The surface this minibinder covers on bovine histone chaperone ASF1A is the edge of a beta sheet and its adjoining loop, where exposed backbone lies among hydrophobic and polar side chains. All structures and binding outcomes here are computed predictions, not laboratory measurements.

Target sequence: MAKVQVNNVVVLDNPSPFYNPFQFEITFECIEDLSEDLEWKIIYVGSAESEEYDQVLDSVLVGPVPAGRHMFVFQADAPNPGLIPDADAVGVTVVLITCTYRGQEFIRVGYYVNNEYTETELRENPPVKPDFSKLQRNILASNPRVTRFHINWEDNTEKLEDAESSNPNLPSLLSTDALPSASKGWSTSENSLNVMLESHMDCM

Starting binder: SHEELERIYAIAEERAFQVWREYKAENPGKKPLPYMTFLDLRVYLQLIMPSGERRYYLLWLNENGEAEVREQ

Folding the sequences together gives this model.
């Protein structure tokens, strides 16, 4: 069973200028002492078309993690605008928060992010080259998409040889009861950002 | 009681946030990340810098219900 459960994520300083750091208040519960640290990442999706445009904005090791309640404020600088395709700078994309234990990702929290010009002239006549200094970033904080993955929580070197855990019974991997979206259960699409972004664009 | 425990942690947590804010003000450019563990009626605070440097604090309530802090 999962030893760590995320209780809450609070999006701070939102909406904000594009260049402001991302700030998240993360509260999690651990049901028993962990032998290793948790690795948390914030990932900005520069373009839905390819993971090559994903930017890891920050990574932090949090620990030690005894049983109990924990909280941290995860802050990361804004993405490098030079690595964002011009066509994807304005409009909707995604920011992800992930947590990994012993190299295994067990949770992924995604938010839609809308970048828009607030000045009427720029909205009506957007420059060919995006002006990031004029963009407002709005994280859609009320609609997180949470994906949980089953991992090996045990610190047991014998398990390195144990392919039996990944045995033919594995159809339960990423079981639909662990996924909030039917498309994730059907497609087994690793909770793709593309699915998330395509859904959001439909509502415009 | 559960309610009393939450009150103790909330007071100690607020003091821990003050430690974080004061450290940021006194050390512009360090960009400390606060990490708190709530355990045994105490708040264990780490300030984690991007460099990997960490500062450690213990926070608790004294008999008057006031939060105290000690750097470890």
């Amino acid at each position: 069973m999962a030893k760590v459960q995320v209780n809450n994520v609070v999006v701070l300083d939102n909406p904000s200028p594009f260049y402001n750091p991302f700030q998240f208040e993360i509260t999690f519960e651990c049901i028993e002492d962990l032998s290793e640290d948790l690795e948390w990442k914030i990932i900005y999706v520069g373009s839905a078309e390819s993971e090559e445009y994903d930017q890891v904005l920050d990574s932090v090791l949090v620990g030690p993690v005894p049983a109990g309640r924990h909280m941290f404020v995860f802050q990361a600088d804004a993405p490098n605008p030079g690595l964002i395709p011009d066509a994807d700078a304005v409009g909707v994309t995604v920011v992800l928060i992930t947590c990994t234990y012993r190299g295994q990702e067990f949770i992924r929290v995604g938010y839609y992010v809308n970048n828009e010009y607030t000045e009427t002239e720029l909205r009506e006549n957007p420059p060919v080259k995006p002006d990031f200094s004029k963009l407002q970033r709005n994280i859609l904080a009320s609609n997180p998409r949470v994906t949980r993955f089953h991992i090996n929580w045990e610190d047991n070197t014998e398990k390195l040889e144990d392919a039996e855990s990944s045995n033919p019974n594995l159809p339960s991997l990423l079981s639909t009861d662990a996924l909030p979206s039917a498309s994730k259960g059907w497609s087994t699409s690793e909770n793709s950002l593309n699915v998330m972004l395509e859904s959001h664009m439909d509502c415009m | 009681s559960h309610e009393e425990l939450e009150r103790i942690y909330a007071i100690a947590e607020e003091r821990a946030f003050q430690v974080w804010r004061e450290y940021k003000a006194e050390n512009p450019g360090k960009k400390p990340l606060p990490y708190m563990t709530f355990l045994d009626l105490r708040v264990y605070l780490q300030l984690i810098m991007p460099s990997g440097e960490r500062r450690y604090y213990l926070l608790w309530l004294n008999e008057n219900g006031e939060a105290e802090v000690r750097e470890q």

The binder's first strand pairs with this edge: P34, M36 and F38 form backbone hydrogen bonds with target V73, M71 and R69. Its helix adds side-chain contacts. Each variant modifies the baseline, the best design so far, and residues belong to the binder unless marked as the target's.

## Variant 1

Problem: What do W20->Y in the helix and M36->F in the first strand do?

Solution: Predicted binding is essentially unchanged, so the baseline stays. Y20 loses tryptophan's contact with target V73, which F17 now reaches, perhaps compensating. F36 keeps methionine's backbone bond and packing with target M71.

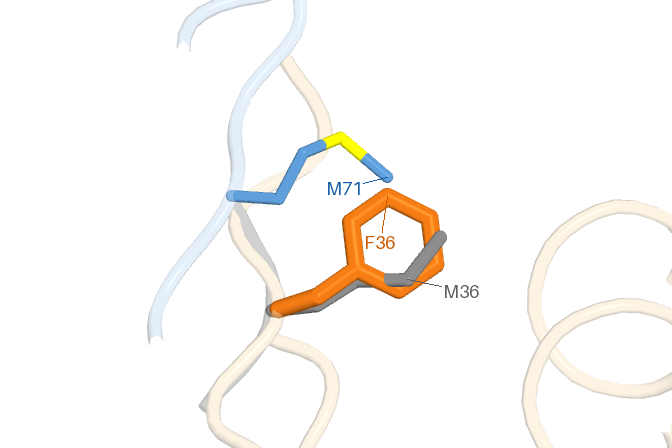
M36->F beside target M71, with the old side chain gray, the new one orange and the target blue. These views use one predicted model apiece and draw its polar contacts as dashes; the description keeps to bonds found in a majority of the models.

## Variant 2

Problem: How do the helix substitutions E13->R and Q18->E fare?

Solution: The modelled interface improves greatly, and both enter the baseline. E13 only grazes target M71, whereas R13 forms a salt bridge with target E25. Position 18 makes no lasting contact either way. Replacing a negative charge with a positive one near an acidic residue plausibly explains the gain, though neither substitution is tested alone.

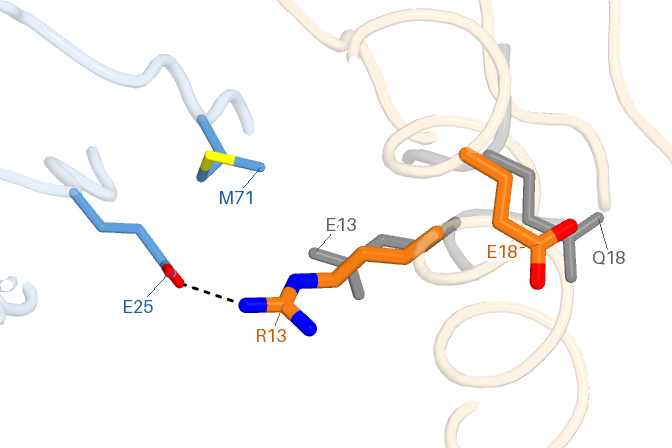
E13->R and Q18->E, with target E25 and M71.

## Variant 3

Problem: What happens with M36->F and T37->F, neighbors in the first strand?

Solution: This variant comes out far behind in the prediction and is dropped. F36 preserves the contacts with target M71. F37 rests against target H70 but lacks the hydroxyl with which threonine hydrogen-bonds to it. F17, L33 and Y35 also lose some packing, while H2 and E6 gain contacts near the target's C-terminus. Since variant 1 tolerates F36, suspicion falls on F37.

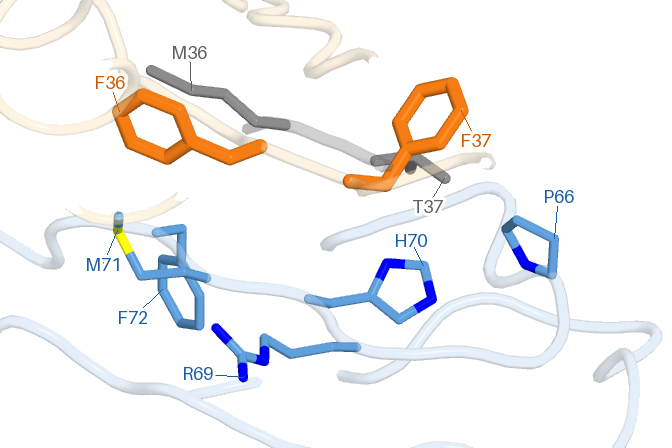
M36->F and T37->F, with target P66, H70 and M71.

## Variant 4

Problem: What if I11->L in the helix and R70->E in the fourth strand accompany M36->F and T37->F?

Solution: Predicted binding is sharply reduced, and the baseline stands. Positions 11 and 70 have no stable target contact before or after. F37 lies against target P66 and H70, again without the hydrogen bond. Y9 and R13 gain packing, but L33 and Y35 lose some, suggesting a less well seated strand.

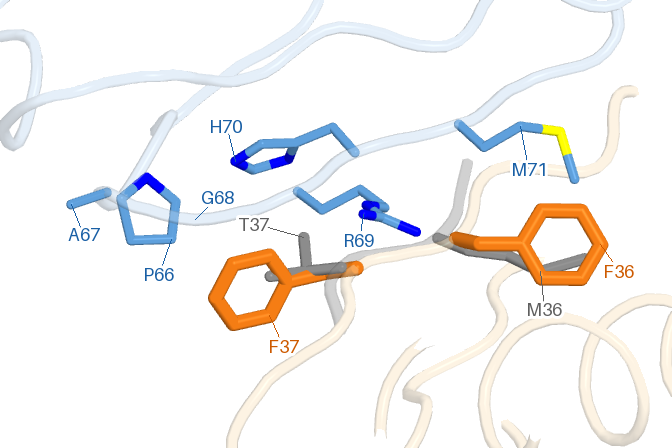
T37->F and M36->F, with target P66, R69, H70 and M71.

## Variant 5

Problem: How does the first strand respond to M36->V and F38->S?

Solution: The result is a much poorer predicted binder and is discarded. In the baseline, M36 touches target M71 and F38 spans target R69, H70 and M71. The variant cannot be placed reliably, so its contacts are unknown. The smaller side chains may leave too little nonpolar surface to support strand pairing.

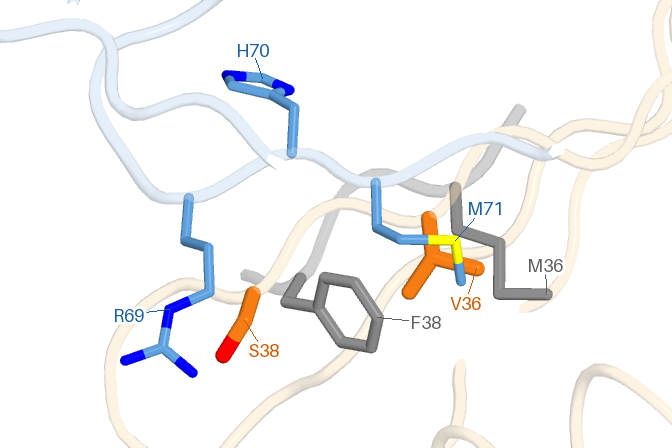
F38->S and M36->V, with target R69, H70 and M71.

## Variant 6

Problem: What follows from L5->E in the helix and P50->D in a loop?

Solution: The design is expected to be a much stronger binder and becomes the baseline. Neither position holds a target contact before or after, so the contacts do not explain the gain.

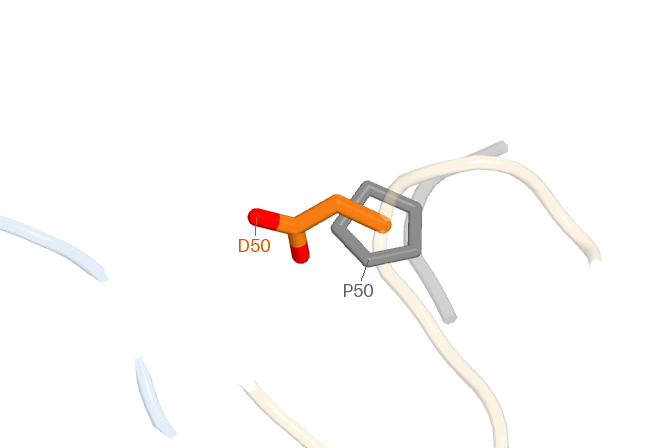
P50->D, with no target residue near enough to draw.

## Variant 7

Problem: Where do R13->N in the helix and Y35->S in the first strand leave the design?

Solution: It falls far behind in the prediction, and neither substitution is kept. No dependable binding arrangement emerges. Neutral asparagine cannot reproduce the salt bridge to target E25. Serine lacks the ring that covers target V62, G63, H70 and F72, and probably the reach for tyrosine's hydrogen bonds to target H70 and the target P64 backbone. Either loss could matter.

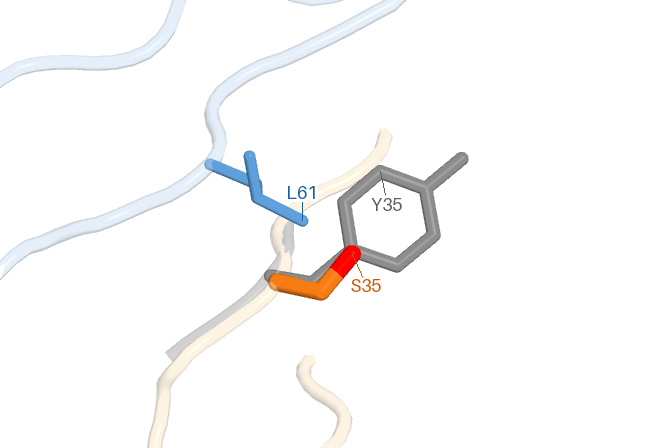
Y35->S with target L61, the old binder overlaid on the new pose.

## Variant 8

Problem: What is the effect of W20->N in the helix and R54->S in the third strand?

Solution: Predicted binding drops steeply, leaving the baseline in place. There, W20 leans on target V73 and R54 hydrogen-bonds to the backbone of target G63. Short polar replacements may do neither job, but the variant's position on the target is too uncertain to tell.

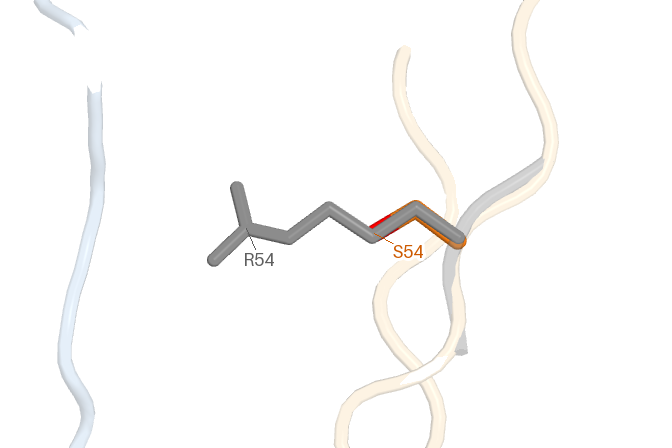
R54->S, the old binder overlaid on the new pose, with no target residue in drawing range.

## Variant 9

Problem: How do E6->Q in the helix and T37->S in the first strand compare with the baseline?

Solution: The modelled interface deteriorates, so both are set aside. Q6 hydrogen-bonds to target R69 where glutamate forms a salt bridge. S37 keeps the hydrogen bond to target H70 but, lacking threonine's methyl group, no longer packs against it. These losses apparently outweigh new contacts from Y35 and I48 to target F28 and V60, respectively.

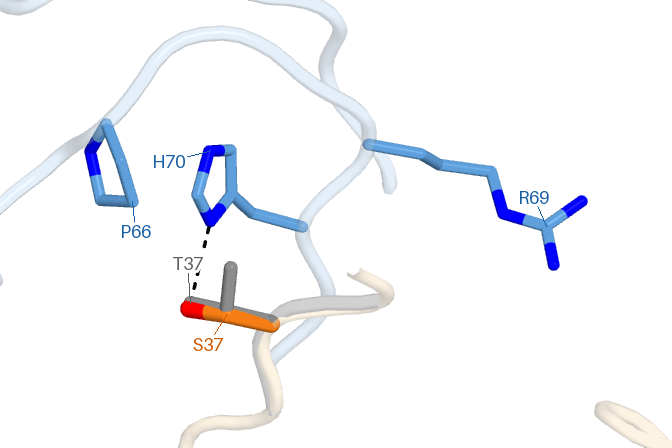
T37->S, with target P66, R69 and H70.

## Variant 10

Problem: What comes of E5->L, F17->L and Y23->F in the helix, plus L39->K in the first strand?

Solution: The prediction is about level, and the baseline is retained. L17 merely brushes target M71, whereas phenylalanine covers target M71 and V73. K39 gains packing against target P66, and L33, Y35 and I48 add contacts, possibly offsetting that loss. Positions 5 and 23 make no lasting contact. Restoring L5 without evident cost hints that D50 matters more in variant 6, although the accompanying substitutions cloud this.

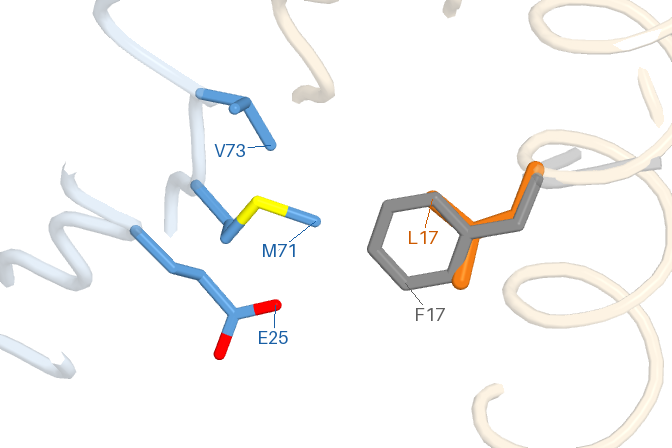
F17->L, with target E25, M71 and V73.

## Variant 11

Problem: What do Y9->Q in the helix and M36->L in the first strand produce?

Solution: A far weaker binder is expected, and it is not carried forward. L36 retains the contacts with target M71. Q9 hydrogen-bonds to target R69, which tyrosine only skims, while the E6 salt bridge to that arginine disappears. Glutamine may compete with E6, though a cost from leucine's branched shape cannot be excluded.

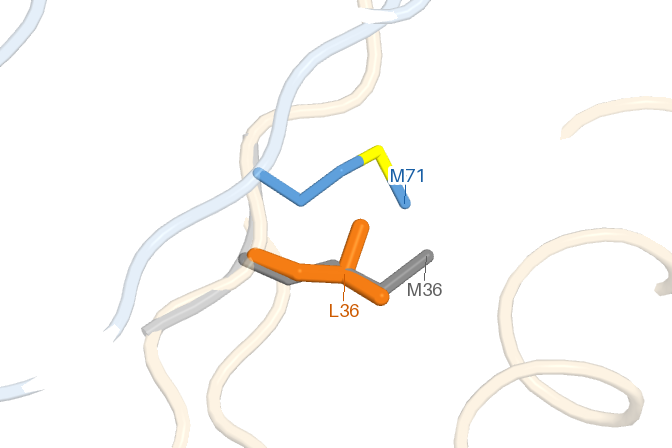
M36->L beside target M71.

## Variant 12

Problem: How do M36->F and T37->F perform alongside the helix substitutions Y9->L and A10->R?

Solution: The modelled interface deteriorates severely, and the baseline holds. Position 9 still just brushes target R69, and position 10 stays unengaged. F37 meets target P66 and H70 without threonine's hydrogen bond. Y35 and F38 lose their bonds to the backbone of target P64 and R69, though K24 gains one to target Q75. Bulk in the middle of the strand may disturb its pairing.

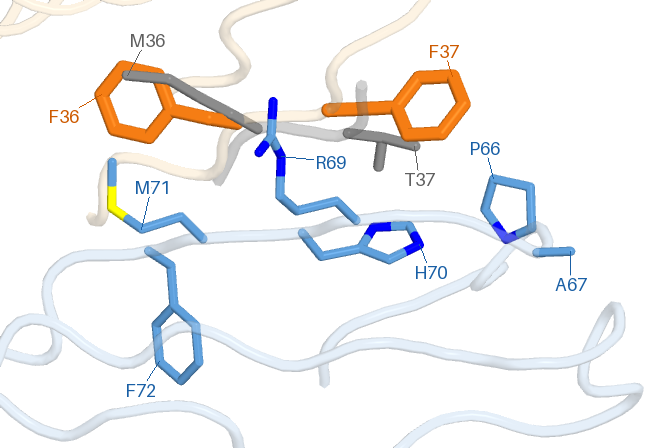
T37->F and M36->F, with target P66, R69, H70, M71 and F72.

## Variant 13

Problem: What results from K30->V in a loop, Y56->R in the third strand, and A67->V and R70->E in the fourth?

Solution: Predicted binding is improved, and all four join the baseline. None of these positions steadily touches the target in either design. An effect on the binder's fold is possible, but the contacts offer no explanation.

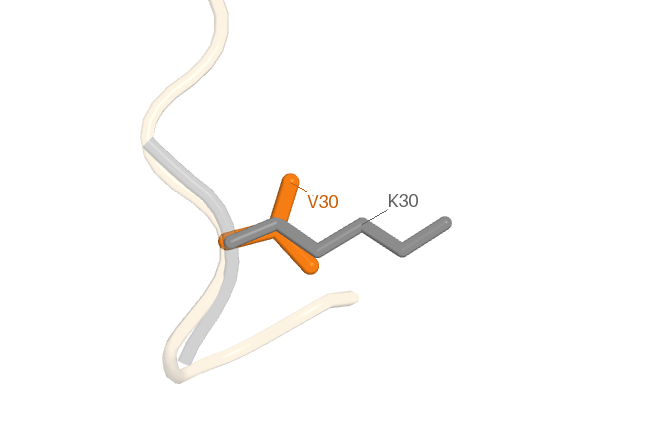
K30->V, with no target residue close enough to show.

## Variant 14

Problem: What is the outcome of F17->L in the helix with L33->V in the first strand?

Solution: Predicted binding stays about the same, and neither is adopted. V33 covers target V60 and F72 as leucine does. L17 exchanges packing against target M71 and V73 for glancing contact with target E25 and M71. Added packing by R13, Y35 and I48 may make up the difference.

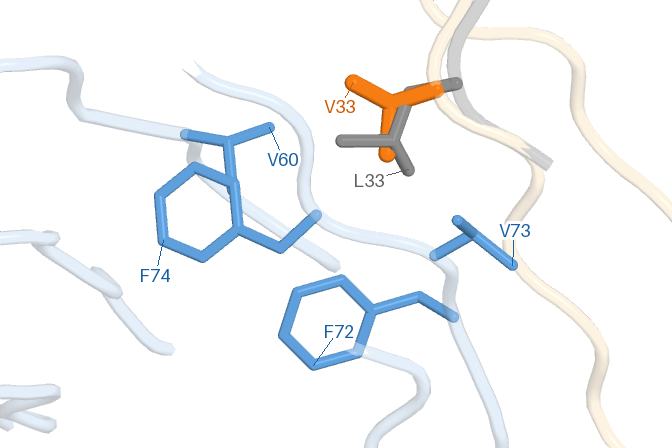
L33->V, with target V60, F72, V73 and F74.

## What the target favors

The best design is variant 13, a far better predicted binder than the start. It carries L5->E, E13->R, Q18->E, K30->V, P50->D, Y56->R, A67->V and R70->E, and its confidently modelled interface also includes a salt bridge from K31 to target D77.

Final binder: SHEEEERIYAIARERAFEVWREYKAENPGVKPLPYMTFLDLRVYLQLIMDSGERRRYLLWLNENGEVEVEEQ

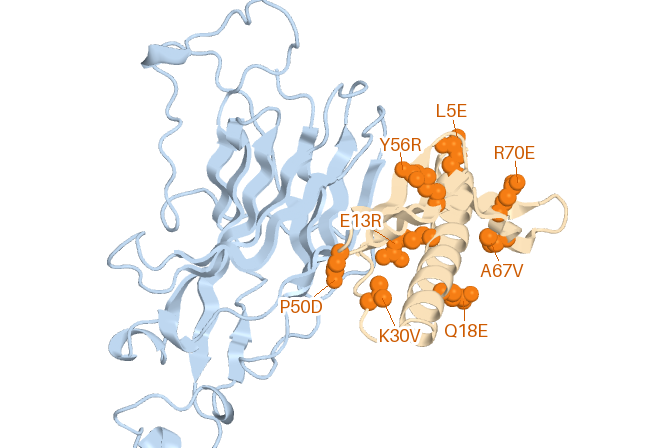
The final complex, with the target pale blue, the binder pale orange and side chains that differ from the start as orange spheres.

The predictions favor a strand paired with target R69, M71 and V73, carrying tyrosine at 35, methionine at 36, threonine at 37 and phenylalanine at 38. Y35 and T37 each combine packing with hydrogen bonding at target H70. Around this core they favor complementary charges, E6 for target R69 and R13 for target E25, with an aromatic residue at 20 and a long hydrogen-bond donor at 54. Positions 17 and 33 appear to tolerate smaller hydrophobic side chains.

Because substitutions come in groups, individual assignments remain inferences. With that caution, the predictions argue against phenylalanine at both 36 and 37, serine in place of the rings at 35 or 38, and changes that break the E6 or R13 salt bridge.